Client: The target is a peptidase S24/S26A/S26B/S26C domain-containing protein from the Patescibacteria group: MIGTKRTFVLQVKGNSMVDAAILDGDFVVCEQVETADNGDIVVALLNQNFATLKRYFRETDHIRLEPANSTLNPIRSKNVQIQGKVIGVIRKFH

The starting nanobody, numbered sequentially along its chain, is: QVQLVESGGGLVQAGGSLRLSCAASGSVYDGLVMGWYRQAPGKQRELVAAIRFSGSPKYADSVKGRFTLSRDNAKNTVYLQMNSLKPEDTAVYYCNVAGLRAYWGQGTQVTVSS

Backbone model:
């Protein structure tokens, strides 16, 4: 439900969060936030048109974006723009 | 599927103005970034302007001060006001809506004659 806080929905592409049970084609419901706590699943913008879905961790002088997929490597960057925090997942069966 | 409906292209003399619009429909999701790219013959597609759902627009250096991008989130629509048009602005303009997936319009021709 979209309530009193701004929320948005995105359709997932790829497999970087499969160990968190978020699969390609799922929809993530996100609360619009510009900051996150460690362990949050976030939608982060790394450049003008590159968005990614990862777990957020602040390290000493950068952000680590951790996939929930042991076969994939984390992204470390000083320039991470948080767009939202995942608060729900919707999967359609058809 | 998200469908993008583009309008507002056409032929205009140098110094003139055009307003492009792009409405997202279908299985509509909030786009993280909406905007416009253009491609002139023999050139790579290039960013013109982009805007997040909650932020200020960003522009290519070649259009700053002449083009204004705005976004109506209630209508999932983005508008590009193009003023002081030059022949080098001639291109096919493509609407782009991007989140974790990207969607593209089919393009609208803008032709600026001298």
């Amino acid at each position: 439900m979209i309530g009193t806080k701004r929320t948005f929905v995105l359709q997932v592409k790829g497999n970087s969060m499969v160990d968190a049970a978020i699969l390609d084609g799922d929809f993530v419901v996100c609360e619009q936030v510009e900051t996150a706590d460690n362990g949050d699943i976030v939608v982060a913008l790394l450049n003008q048109n590159f968005a990614t879905l990862k777990r957020y961790f602040r390290e000493t002088d950068h952000i680590r974006l951790e996939p929930a997929n042991s076969t994939l490597n984390p992204i470390r960057s000083k320039n991470v723009q948080i767009q939202g925090k995942v608060i729900g997942v919707i999967r359609k069966f058809h | 599927q998200v469908q993008l409906v583009e309008s507002g292209g056409g032929l205009v003399q140098a110094g003139g103005s055009l307003r492009l619009s792009c409405a997202a429909s279908g299985s509509v999701y909030d786009g993280l970034v909406m905007g416009w790219y253009r491609q002139a013959p023999g050139k790579q597609r290039e960013l013109v302007a982009a805007i997040r759902f909650s932020g200020s627009p960003k522009y290519a250096d070649s259009v700053k001060g002449r083009f204004t991008l705005s976004r109506d989130n209630a209508k999932n629509t983005v508008y590009l006001q193009m003023n002081s048009l030059k022949p080098e602005d001639t291109a096919v303009y493509y609407c782009n809506v991007a989140g974790l997936r990207a969607y593209w319009g089919q393009g609208t021709q803008v032709t600026v004659s001298s």

Consultant: Every structure and outcome here is a computed prediction, not a measurement.

Client: Say we engineer Asn96Gln into the binder. Gain, loss, or no real change in binding?

Consultant: A predicted loss. Asn96, at the base of CDR3, has no steady target contact, yet the longer glutamine leaves the binder without a reliable pose. The contacts don't explain why.

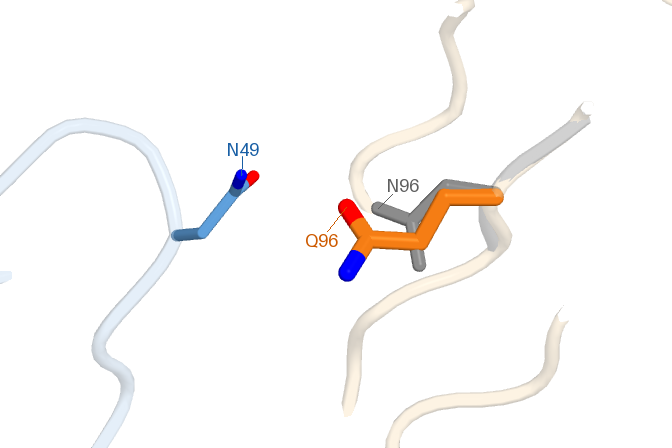
Asn96Gln laid onto the earlier pose near target Asn49, with the old side chain gray, the new one orange and the target blue. Dashes in these pictures mark polar contacts in a single prediction; the text counts only contacts that most of the models share.

Client: What happens to affinity when Arg101Leu is introduced?

Consultant: Predicted affinity falls sharply. In CDR3, Arg101 lies against target Gln11 and Lys13, hydrogen-bonds to Val12's backbone and forms a salt bridge with Asp24. Leucine can supply neither polar interaction, which may be why no convincing pose emerges.

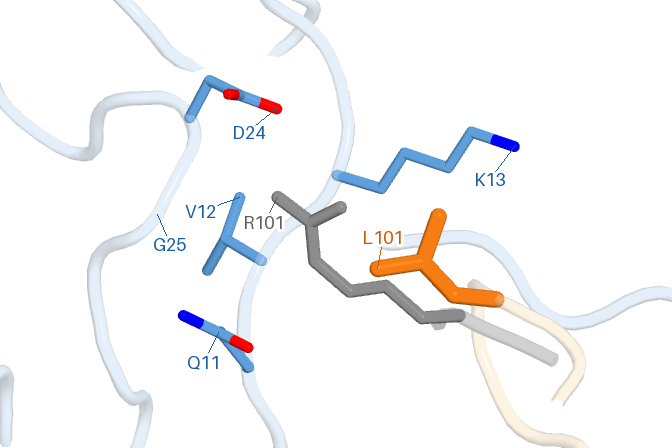
Arg101Leu laid onto the earlier pose, with target Gln11, Val12, Lys13, Asp24 and Gly25.

Client: Does Ala50Asn/Phe53Ile/Lys58Tyr hurt binding?

Consultant: No, it is predicted to help, and this design becomes the running best. All three sit in CDR2. Asn50 hydrogen-bonds to the backbone of target Gln48, where alanine had no steady contact. Ile53 keeps phenylalanine's contacts with target Arg6, Phe8 and Gln32, and Tyr58 rests on Gln48 as lysine did. Binder Arg52 also gains a hydrogen bond to Gln48, while binder Leu32 trades target Leu10 for Val43. This design alone cannot apportion the credit.

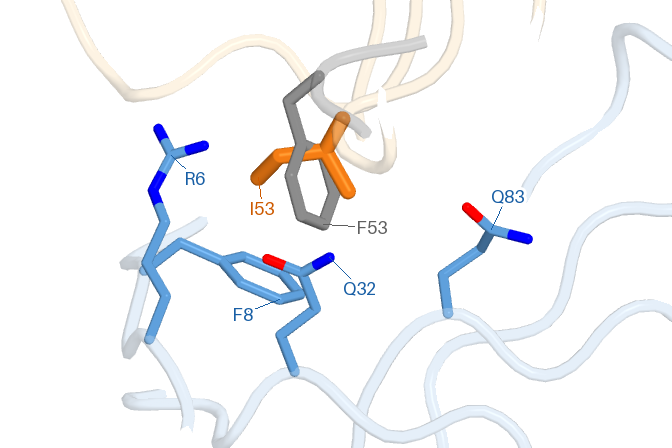
Phe53Ile with target Arg6, Phe8, Gln32 and Gln83.

Client: Does binding survive the reversion Tyr58Lys intact?

Consultant: No, it is predicted to weaken greatly. Tyr58's contact with target Gln48 gives way to an uncertain pose. A flat ring may support that glutamine's amide better than a flexible lysine does, at least alongside Asn50 and Ile53.

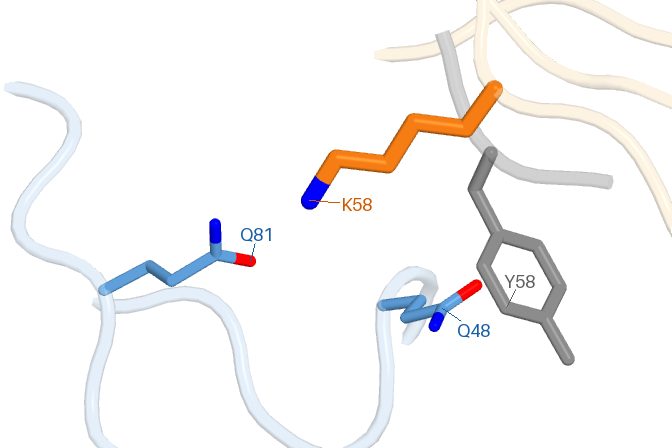
Tyr58Lys with target Gln48 and Gln81.

Client: Should I prioritize Asn50Gln when choosing which binders to make?

Consultant: No, predicted binding drops steeply, with no dependable pose. Glutamine keeps the amide but adds a carbon, so the hydrogen bond to target Gln48's backbone probably depends on asparagine's shorter reach.

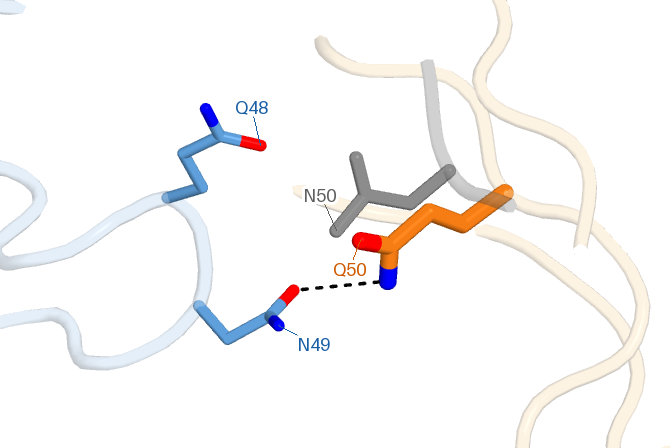
Asn50Gln with target Gln48 and Asn49.

Client: Is Gly31Ile an upgrade?

Consultant: Yes, a predicted upgrade, and the new running best. Gly31 in CDR1 has no steady contact, and isoleucine only grazes target Leu10, but its neighbors shift. Binder Tyr29 and Leu32 gain contact with Leu10, and Tyr29 pairs backbone to backbone with target Gln11. Meanwhile, binder Asp30 loses target Phe8 and its salt bridge with Arg6, and Leu32 leaves Val43. Replacing flexible glycine may help by reshaping the loop.

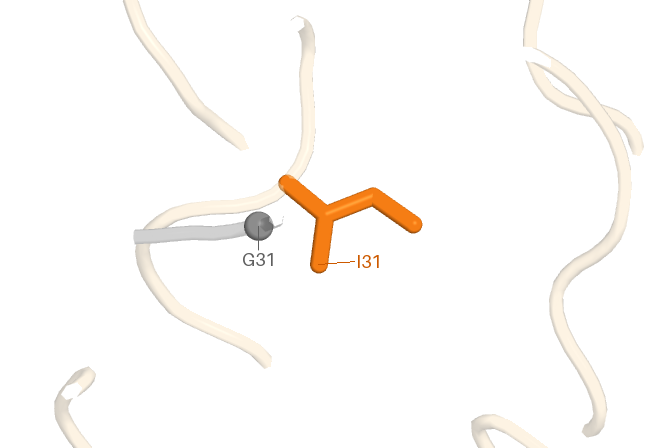
Gly31Ile, with no target residue close enough to draw.

Client: Say we engineer Tyr58Lys into this running best. Gain, loss, or no real change?

Consultant: A large predicted loss. Lysine hydrogen-bonds to target Gln81 instead of resting on Gln48, and binder Ser54 bonds to target Gln32. However, binder Arg52 loses a hydrogen bond to Gln48, and Ile53 comes off target Phe8 and Gln32. Tyrosine seems to hold the wider CDR2 arrangement in place.

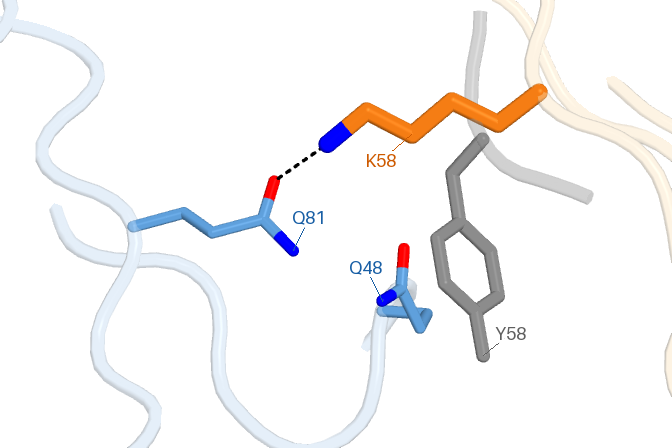
Tyr58Lys with target Gln48 and Gln81.

Client: What happens to affinity with Ala98Val?

Consultant: It is predicted to fall. Ala98 in CDR3 has no steady contact, and valine merely brushes target Asn49 and Ala51. Binder Arg52 gains a hydrogen bond to target Gln81, but binder Leu32 loses Leu10. The added bulk may disturb nearby packing.

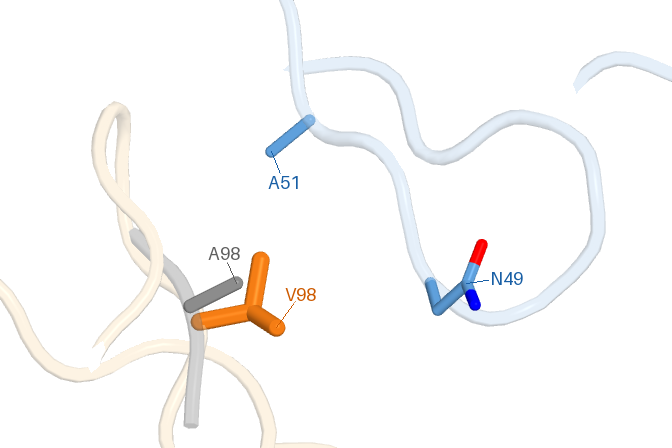
Ala98Val with target Asn49 and Ala51.

Client: Does Ser56Phe hurt binding?

Consultant: Yes, the prediction is that it hurts. Neither side chain at this CDR2 position makes steady target contact, so the ring adds greasy surface without a partner. The contacts offer no firmer explanation.

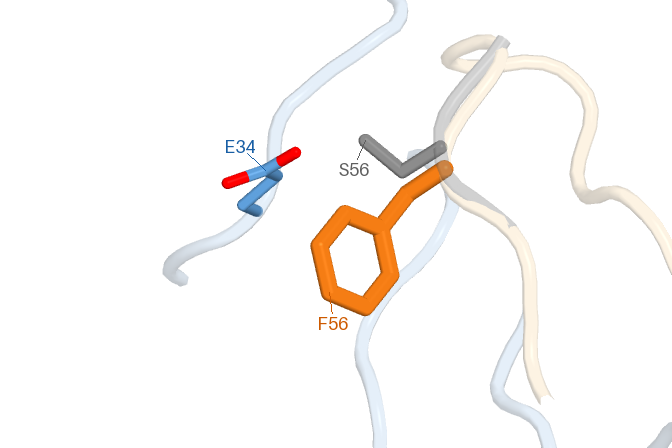
Ser56Phe with target Glu34.

Client: Does binding survive Val33Arg/Asn50Ala/Ser54Gly intact?

Consultant: No, predicted binding weakens drastically, and the pose is unresolved. Val33 in CDR1 normally sits against target Leu45, Asn50 bonds to Gln48's backbone, and Ser54 in CDR2 skims Gln32 and Glu34. Putting charge at a hydrophobic contact, deleting a hydrogen bond and loosening a loop could each contribute.

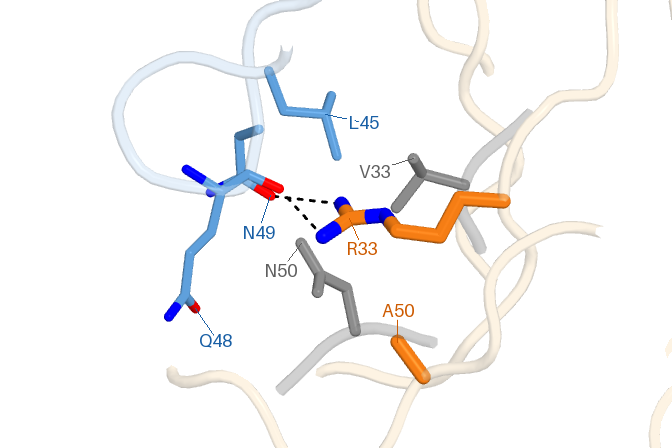
Val33Arg and Asn50Ala with target Leu45, Gln48 and Asn49.

Client: Should I prioritize Val33Arg on its own?

Consultant: No, it too brings a large predicted loss and no trustworthy pose. A long, charged arginine probably fits poorly where compact valine meets target Leu45. This substitution is enough for a severe drop, though that doesn't show the other two are harmless.

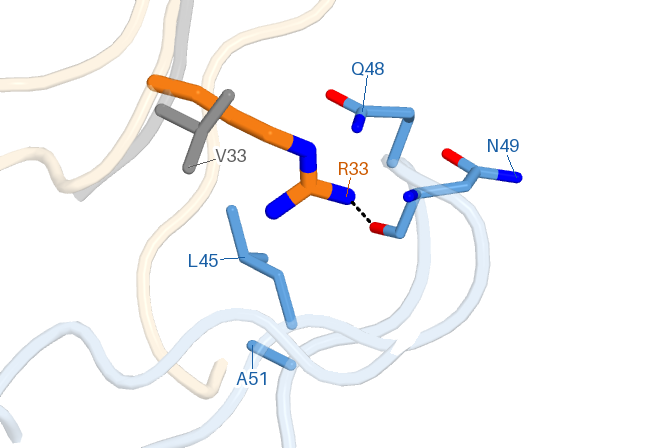
Val33Arg with target Leu45, Gln48, Asn49 and Ala51.

Client: Is Ala102Ser an upgrade?

Consultant: No, more of a sidegrade in predicted binding. Neither small residue at this CDR3 position steadily touches the target, so the hydroxyl has little apparent use. The running best keeps alanine.

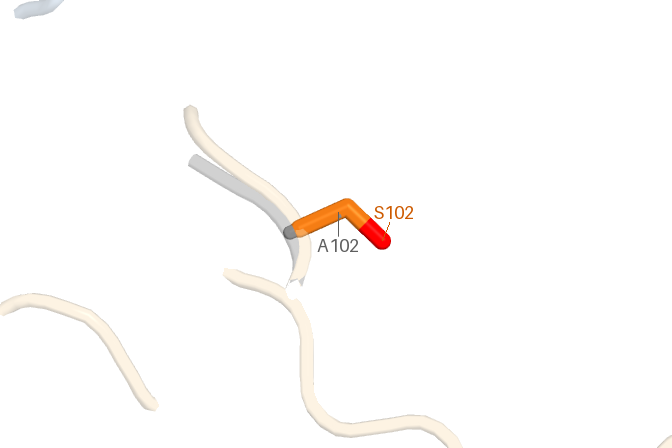
Ala102Ser, with no target residue close enough to draw.

Client: Say we engineer Ile53Leu. Gain, loss, or no real change?

Consultant: No real change is predicted. Leucine keeps isoleucine's contact with target Phe8 but drops Gln32, suggesting that hydrophobic contact with the ring matters more than exact branching. Ile53 stays.

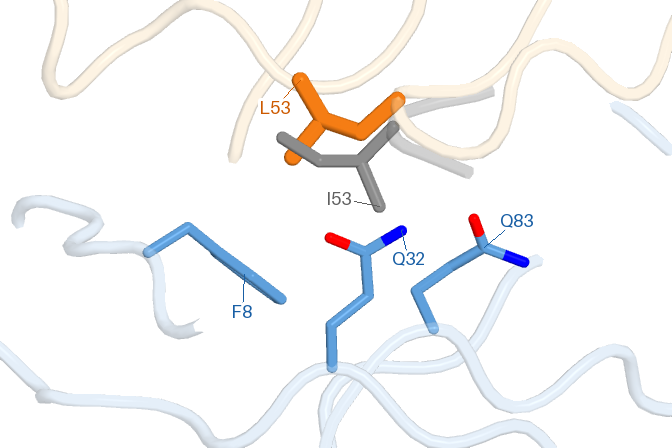
Ile53Leu with target Phe8, Gln32 and Gln83.

Client: What happens to affinity when Leu32Arg is introduced?

Consultant: Predicted affinity plunges, and no credible pose remains. Leu32 in CDR1 nestles against target Phe8, Leu10 and Gln83. Burying a charge in that largely hydrophobic patch is likely costly.

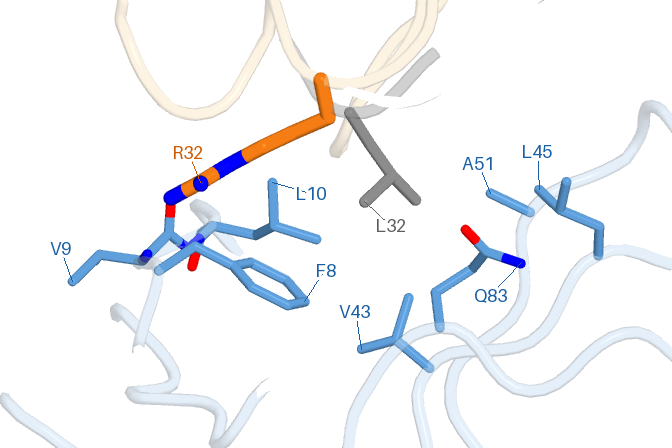
Leu32Arg laid onto the earlier pose, with target Phe8, Val9, Leu10, Val43, Leu45, Ala51 and Gln83.

Client: Does Gly99Thr hurt binding?

Consultant: No, it is predicted to help, giving a new running best. Like glycine, threonine at this CDR3 position only lightly touches target Leu10 and Ala51. The contact changes are in CDR1. Binder Asp30 regains target Phe8 and hydrogen-bonds to Val9's backbone, including through its own backbone. Binder Tyr29 and Leu32 lose Leu10, and Tyr29 loses its pairing with Gln11. A stiffer CDR3 may help CDR1 settle differently against the target's strand.

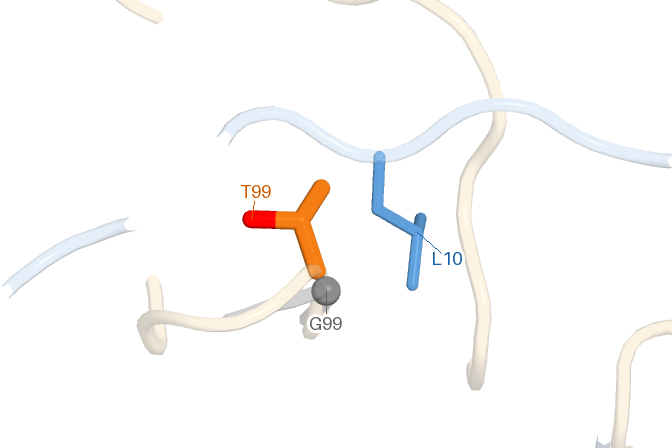
Gly99Thr with target Leu10.

Client: Does binding survive Tyr58Ile intact?

Consultant: No, it is expected to weaken greatly. Isoleucine loses tyrosine's contact with target Gln48. Binder Arg52's hydrogen bonds to Gln48 also go, as does framework Tyr37's to target Asn49. New contacts from binder Leu32 to Leu10, Leu47 to Gln48 and Arg52 to Gln81 apparently cannot compensate. With lysine also faring badly, tyrosine's ring seems to offer more than length or hydrophobicity alone.

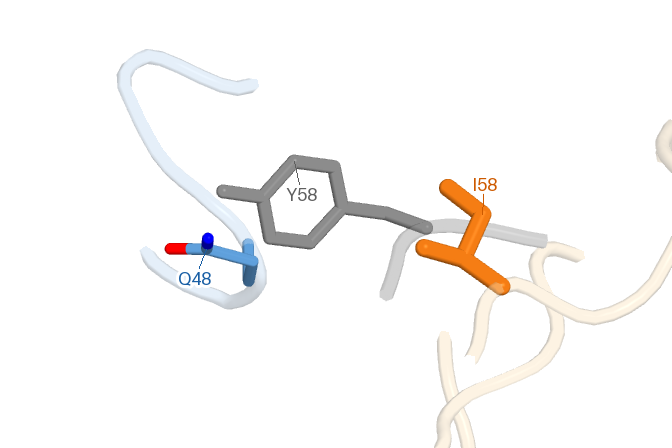
Tyr58Ile with target Gln48.

Client: Which design is best overall?

Consultant: The one carrying Gly31Ile/Ala50Asn/Phe53Ile/Lys58Tyr/Gly99Thr, which has a confidently modelled interface and is predicted to bind far better than the start: QVQLVESGGGLVQAGGSLRLSCAASGSVYDILVMGWYRQAPGKQRELVANIRISGSPYYADSVKGRFTLSRDNAKNTVYLQMNSLKPEDTAVYYCNVATLRAYWGQGTQVTVSS

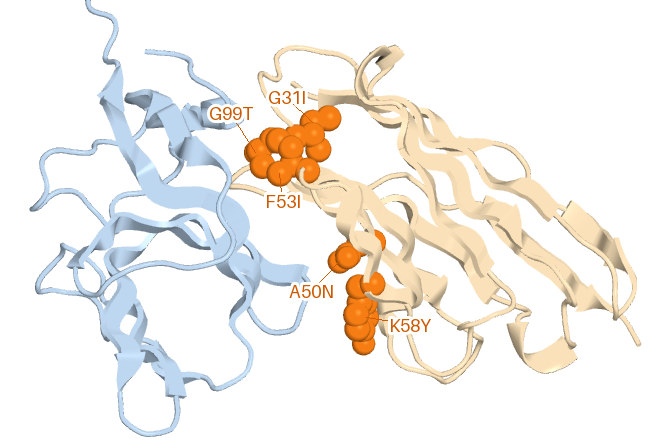
The whole final complex, with the target pale blue, the binder pale orange and side chains that differ from the start as orange spheres.

Client: What does this target want from a binder?

Consultant: The predictions favor hydrophobic side chains against its strands: binder Leu32 on target Phe8 and Val43, Val33 on Leu45, and isoleucine or leucine at 53 on Phe8. Binder Leu100 covers target Leu10 and Leu53, though no substitution probes it.

Around target Gln48 and Asn49, they favor well-placed polar and aromatic groups: the short amide of binder Asn50, the ring of Tyr58, and hydrogen bonds from Arg52 and Tyr37. Binder Asp30 pairs with target Val9's backbone, and Ile31 and Thr99 outperform glycine, probably by shaping their loops. Arginine is preferred to leucine at 101, although in the final design it lies against the like-charged target Lys13 and lacks the Asp24 salt bridge.

They disfavor arginine at binder positions 32 and 33, glutamine at 50 and 96, lysine or isoleucine at 58, and the extra bulk of Phe56 or Val98.